# Tuning an antibody against desulfoferrodoxin

The target is desulfoferrodoxin: MTNKLDIFKCNVCGNIVEVVLSGGGELVCCNQPMELVVPKTSVESGEKHIPVLEENGDDKTVRVGSMPHPMEDEHYIQFIEVISKDQKWVKRKYLHPHEQPEMKFKCKCDKKFDAFAHCNLHGLWENKFEGENHNGQ

The starting antibody Fv, with heavy (HC) and light (LC) chains each numbered sequentially: VH: QVQLVQSGAEVKKPGASVKVSCKAFGYTFNNYFIHWVRQAPGQGLEWVGWISFKRGSTNYAQKFQGRVTMTRDTSISTAYMELSRLRSDDTAVYYCARRDNINNPLLKYEYWGQGTMVTVSS VL: DIQMTQSPSSVSASVGDRVTIACRASQSIFISLNWYQQRPGKAPQLLIYAADSLYSGVPSRFSGSGSGTDFTLTINSLQPEDFATYYCQQSEISPRTFGGGTKLEIK

This is the structural model for those sequences.
Amino acid sequence: MTNKLDIFKCNVCGNIVEVVLSGGGELVCCNQPMELVVPKTSVESGEKHIPVLEENGDDKTVRVGSMPHPMEDEHYIQFIEVISKDQKWVKRKYLHPHEQPEMKFKCKCDKKFDAFAHCNLHGLWENKFEGENHNGQ
Amino acid sequence: QVQLVQSGAEVKKPGASVKVSCKAFGYTFNNYFIHWVRQAPGQGLEWVGWISFKRGSTNYAQKFQGRVTMTRDTSISTAYMELSRLRSDDTAVYYCARRDNINNPLLKYEYWGQGTMVTVSS
Amino acid sequence: DIQMTQSPSSVSASVGDRVTIACRASQSIFISLNWYQQRPGKAPQLLIYAADSLYSGVPSRFSGSGSGTDFTLTINSLQPEDFATYYCQQSEISPRTFGGGTKLEIK
């Protein structure tokens, strides 16, 4: 069963797909069901994968992660994706080896989005920023 | 379903070069890396380098930089490793290995060649 | 370069025993660690990838654990066919270095 903006992968060919609109069916690739990719949020030894947010007013920078992730030919962050919490917009930046593992954008959205990063070896990672952080306390 | 077959054993003199081949059989996707790993008699595994089969780009261990050249011929699904200025301590079994997981974490398939014995003796 | 230190270098154990092999990286490799089994005269075979994931067809008596710098391969209820040499390898960054190996002798 699919949901809007779910990510699925094929373990045979490596296709990665995102569900733009869900019809609720089963996705099949290479004669087998595609696997739902569940984002990881663990902080232990994950400091290179979890997206972190830097803000300067409306200028947002999402970096992967608090320690820079490798950006080598065989091990790199393939894309960073930002999805508004109301799911009305999606921004995705594709990355290549030897680029900085970051995405910059302008938004008057005060953490009303979630960030995702996909590592070609270690899968999908997320940070669901707390938009209602303890009111600056 | 993928099988890697390497060229036969080689006996070389110090100072010569050797070129080992690694041919892939079976259905394959083209976006993968071929790694070369060697093992001297009675010793552990030592990584030599990799070649991107699609792009032809390479990465070599510093120990082999300047003496190793990795190439491939996509028309015959074959990768090559050439080692020059051979020394007696280059005597080893040389393996090729392929891992199908550039875009697919939690790799389920890894393929190894049978190994190629290279003996360097005077 | 990331140095991989493996211990012990050899171990003798009886069938049915539990054996633990350690691997330490010189800097954090997160979970980018593979374990290989090599039987005499054969190419290495992947047992564990991503620190704790069993490769296809590997018996469940094998398990891996760890993250960061310290990793462990465990063999529960040792079988005669487990006589082999075991290697760890980091896959975080090139060069993809191996540990020195652990020879497992079954007695």

Every structure and change in binding described here is a computational prediction, not an experimental observation.

## CDR-L1 and the heavy-chain loops

Q: What does LC S32R do in CDR-L1?

A: It is predicted to be strongly deleterious, so the starting design remains the reference, the best design so far. The serine hydrogen-bonds to target H122, whereas the arginine mutant cannot be placed reliably on the target. A long, charged side chain may fit poorly beside this histidine.

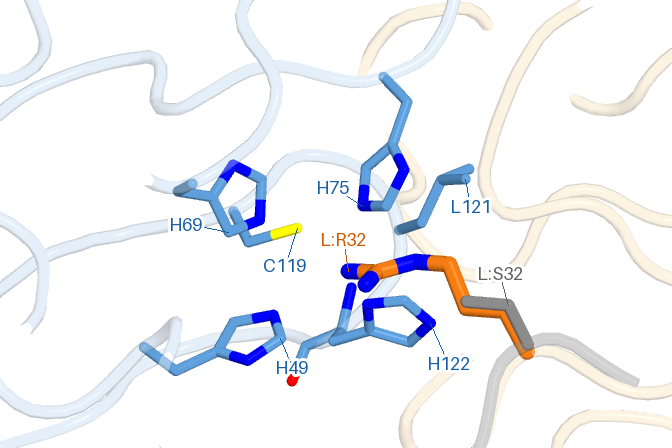
LC S32R laid onto the reference pose near target H49, H75 and H122, with the old side chain gray, the new one orange and target residues blue. In every panel, a dashed line is a polar contact in that particular model; the description keeps to bonds found in a majority of the models.

Q: How does HC P105Q fare in CDR-H3?

A: It ranks far higher and becomes the reference. Both side chains only graze the target, near N120 and L121. Elsewhere, HC R99 gains a salt bridge to target E74, and HC N104 engages target K9 and H118, although HC F29 loses its packing and LC S32 its hydrogen bond. Removing the rigid proline may let the loop settle more favorably.

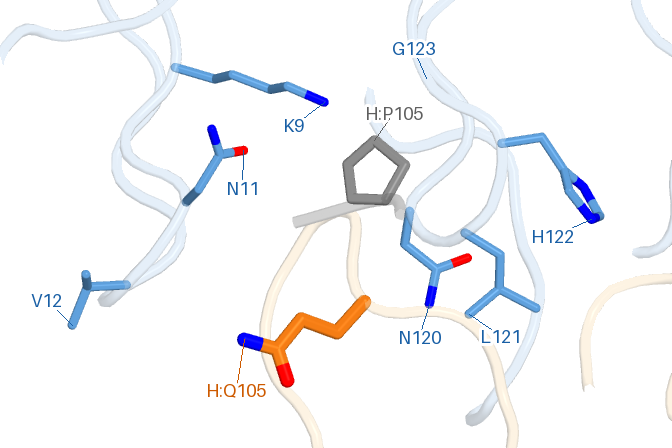
HC P105Q with target N11, V12, N120 and L121.

Q: With HC Q105 in place, what follows from HC F33R in CDR-H1?

A: The mutant ranks lower. Phenylalanine lies against target D73 and E74, while arginine engages only E74, adding a salt bridge. CDR-H3 also loses contacts with target G14 and K9, which may outweigh the new charge pair.

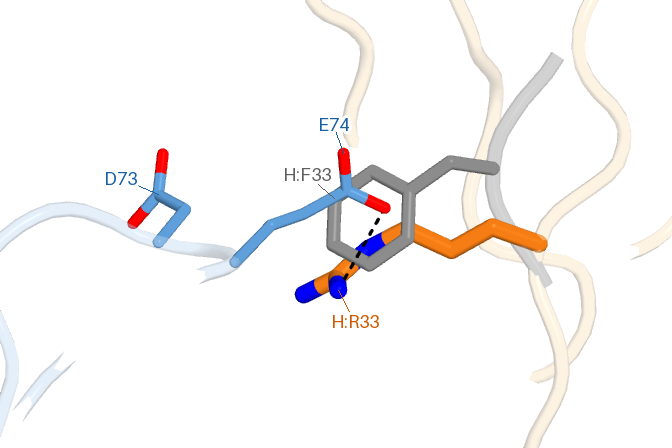
HC F33R beside target D73 and E74.

Q: How does LC S32R behave in the current reference?

A: Again the predicted effect is strongly deleterious. Here the serine only brushes target H75 and H122, yet arginine still yields no reliable bound structure. This suggests trouble with arginine itself, beyond any lost hydrogen bond.

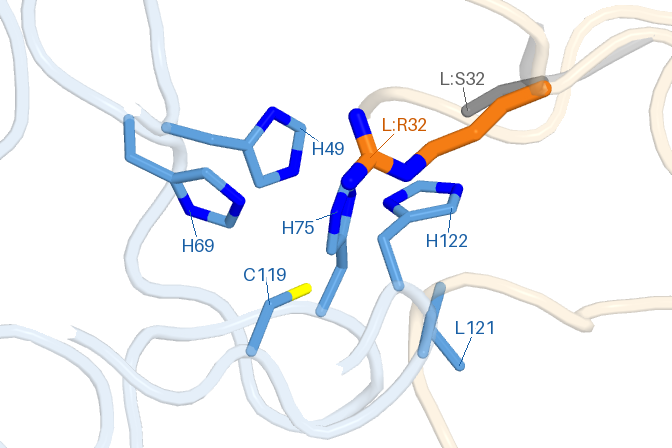
LC S32R laid onto the reference pose near target H49, H75 and H122.

Q: What about LC F30W, a larger aromatic in CDR-L1?

A: This substitution is predicted to be deleterious. Phenylalanine nestles among target V43, S45, G46, H49, H122 and W125. Tryptophan keeps most of these and hydrogen-bonds to the target E44 backbone, but leaves G46. LC I31 also parts from target H122, and LC G68 from target S45, so the larger ring may displace its neighbors.

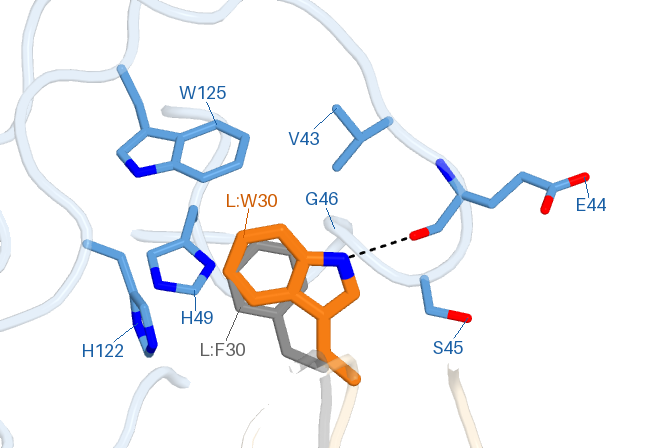
LC F30W among target V43, E44, S45, H49, H122 and W125.

Q: Where does LC S32Q rank?

A: Far lower than the reference. Glutamine turns serine's faint contact with target H122 into packing and a hydrogen bond. However, LC F30 loses target G46, and the LC G68 backbone loses its bond to target S45. The local gain may come at the expense of the surrounding fit.

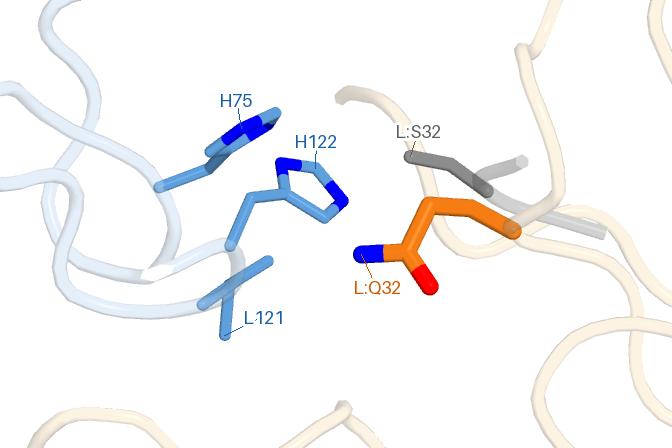
LC S32Q near target H75, L121 and H122.

Q: What happens when HC N103D puts a charge into CDR-H3?

A: The predicted effect is deleterious. Asparagine rests on target G14 and hydrogen-bonds to its backbone and to target Q78. Aspartate bonds to target N120 instead, and the contacts gained earlier by HC R99 and HC N104 disappear. The site probably needs the amide's hydrogen-bond donor, which a carboxylate lacks.

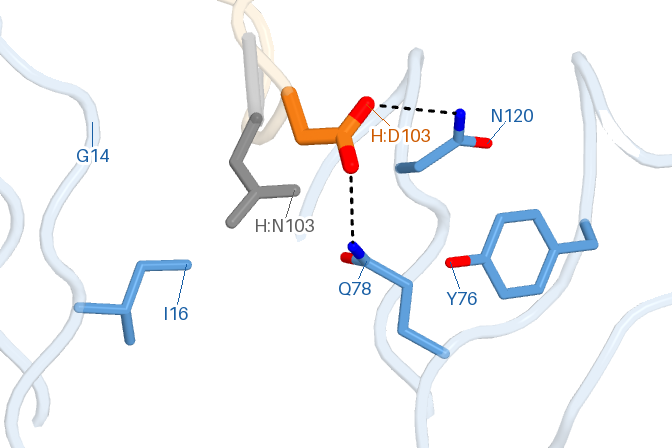
HC N103D with target G14, I16, Q78 and N120.

Q: What does the added hydroxyl of HC F33Y do?

A: It is predicted to be neutral, and the reference stays. Tyrosine keeps phenylalanine's packing against target E74 but not D73, which suggests that this D73 contact is dispensable.

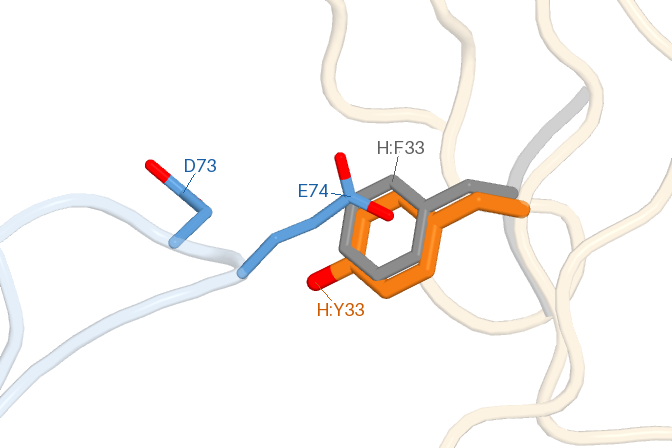
HC F33Y beside target D73 and E74.

Q: How does the smaller side chain of LC F30V compare?

A: The mutant ranks far lower. Of the broad target patch under phenylalanine, valine reaches only S45. LC G68 and LC I93 also lose contacts, though HC L106 now leans on target H122. Valine seems too short to replace a ring lying against target H49, H122 and W125.

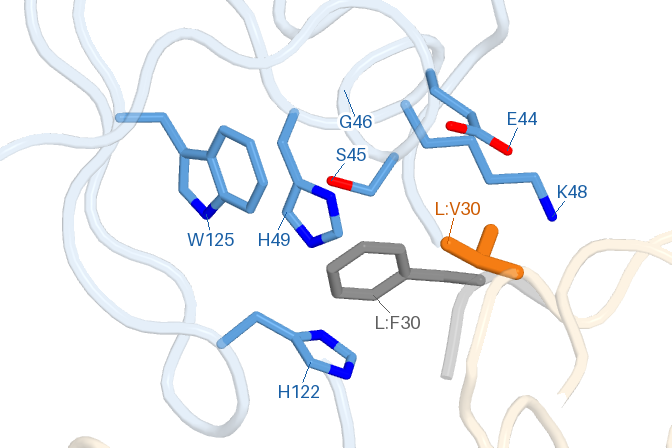
LC F30V with target S45, G46, H49, H122 and W125.

Q: What comes of LC S32Y?

A: It ranks about level with the reference and is not kept. Tyrosine presses against target H122, which serine only skims. HC W50 and HC R99 gain contacts with target E74, while HC H35 loses its bond there, among other shifts. Size alone therefore cannot explain the arginine and glutamine results; perhaps a flat ring is easier to accommodate.

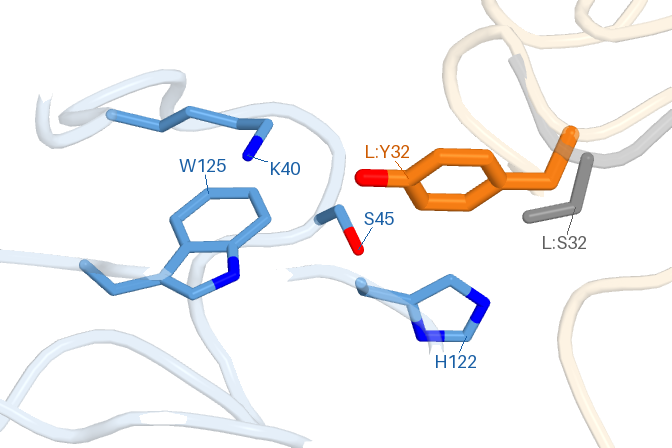
LC S32Y, with the reference laid onto the mutant's pose, near target K40, S45, H122 and W125.

## CDR-H3 and the surroundings of target E74

Q: What is the effect of HC L106H in CDR-H3?

A: It is predicted to be beneficial and is carried forward. Leucine and histidine both sit at the fringe of target L121 and H122, so direct contacts do not explain the gain. The effect may be indirect: hydrogen bonds appear from HC Q105, LC S32 and LC S67 to target N120, H122 and E44, respectively, although HC N104 loses its bond to target H118 and LC E92 its packing on target P70.

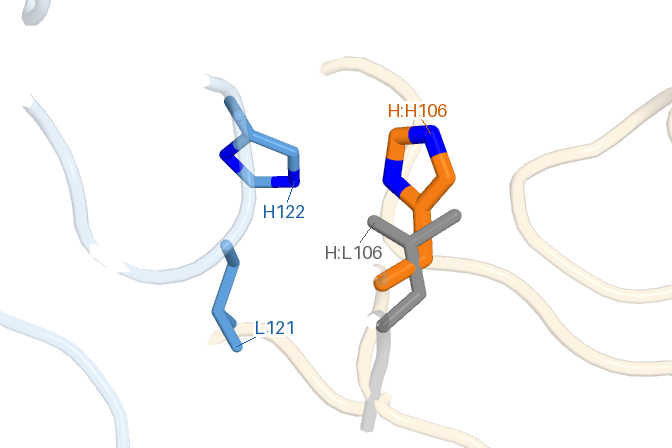
HC L106H near target L121 and H122.

Q: On that background, how does HC F33N do?

A: It ranks higher and becomes the reference. Asparagine replaces ring packing on target D73 and E74 with a hydrogen bond to E74. HC W50 also bonds to that glutamate, and HC N104 engages target G123, while LC S67 lets go of target E44. A compact donor plausibly suits the carboxylate while leaving room for other partners.

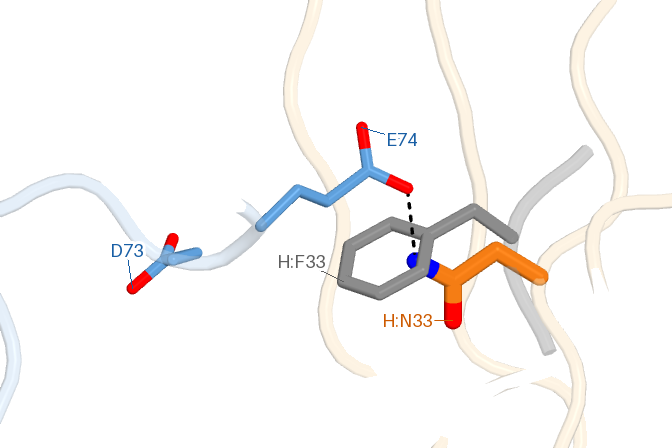
HC F33N beside target D73 and E74.

Q: And HC H35N, nearby in CDR-H1?

A: The prediction is deleterious. Histidine hydrogen-bonds to target E74, whereas asparagine makes no lasting target contact, probably for lack of reach. HC R99 also loses its salt bridge to that glutamate, and HC N103 its hold on target I16 and Q78.

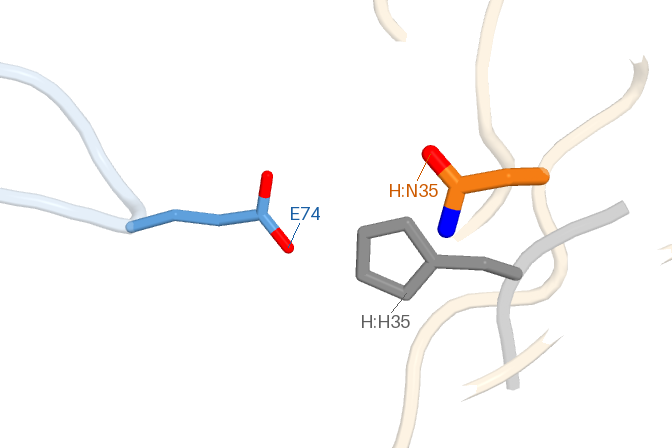
HC H35N with target E74.

Q: What does HC Q105S change?

A: It is predicted to be neutral, so glutamine stays. Serine drops the hydrogen bond to the target N11 backbone but keeps the backbone pairing with target N120. The light chain gains contacts with target H122 and E44 and loses a salt bridge to target K48. The tie fits the idea that leaving proline behind matters more than gaining glutamine.

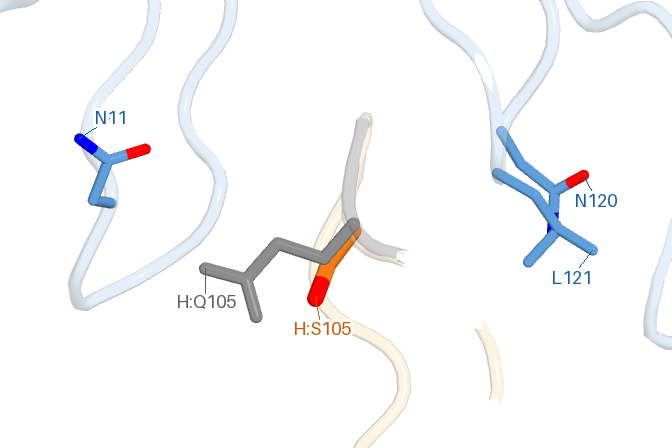
HC Q105S with target N11, N120 and L121.

## CDR-L3

Q: How does the charge reversal LC E92R rank?

A: Far lower, and it is not kept. Glutamate forms a salt bridge with target K48 and a backbone hydrogen bond to target H75; with arginine, no dependable complex emerges. Since the previous mutant loses that bridge at no net cost, repulsion or crowding is a likelier cause than the missing bridge alone.

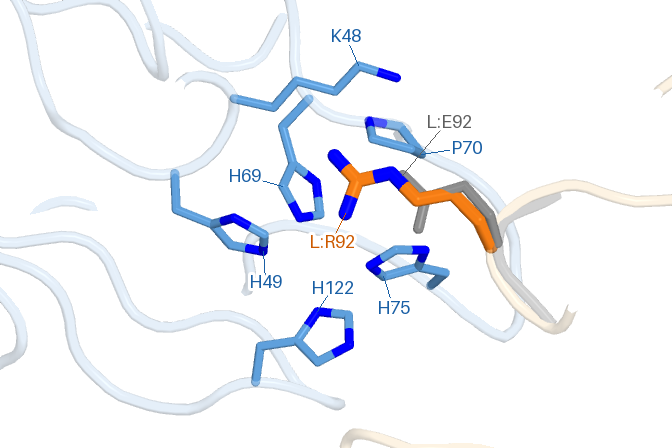
LC E92R laid onto the reference pose near target K48, P70 and H75.

## The interface as a whole

The best design carries HC F33N/P105Q/L106H and ranks far higher than the start: VH: QVQLVQSGAEVKKPGASVKVSCKAFGYTFNNYNIHWVRQAPGQGLEWVGWISFKRGSTNYAQKFQGRVTMTRDTSISTAYMELSRLRSDDTAVYYCARRDNINNQHLKYEYWGQGTMVTVSS VL: DIQMTQSPSSVSASVGDRVTIACRASQSIFISLNWYQQRPGKAPQLLIYAADSLYSGVPSRFSGSGSGTDFTLTINSLQPEDFATYYCQQSEISPRTFGGGTKLEIK

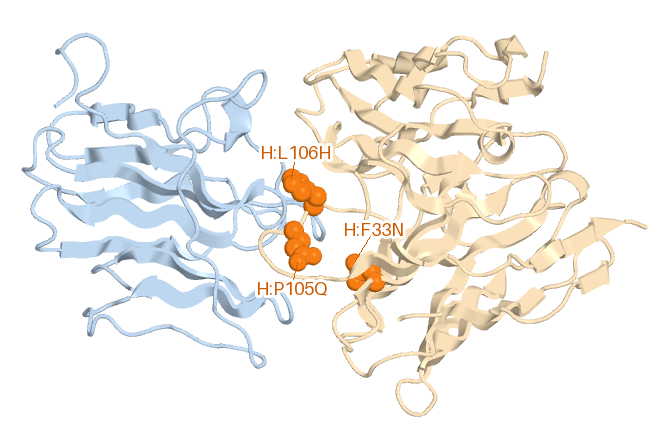
The final complex, with the target pale blue, the binder pale orange and the HC F33N/P105Q/L106H side chains as orange spheres.

The predictions favor surrounding target E74 with hydrogen-bond donors and positive charges: HC N33, HC H35, HC W50, HC R99 and LC R96. At HC 33, a small amide outranks phenylalanine, while arginine ranks below both. HC 35 prefers histidine to the shorter asparagine.

In CDR-H3, they favor an amide over an acid at HC 103, glutamine or serine over proline at HC 105, and histidine over leucine at HC 106. The last two positions may act mainly through the loop's placement.

On the light chain, they favor phenylalanine at LC 30, against target H49, H122 and W125, over both tryptophan and valine. LC 32 accepts serine or tyrosine, and LC 92 suits glutamate opposite target K48. The largest predicted penalties, and so the choices to avoid most, are valine at LC 30, arginine or glutamine at LC 32, and arginine at LC 92.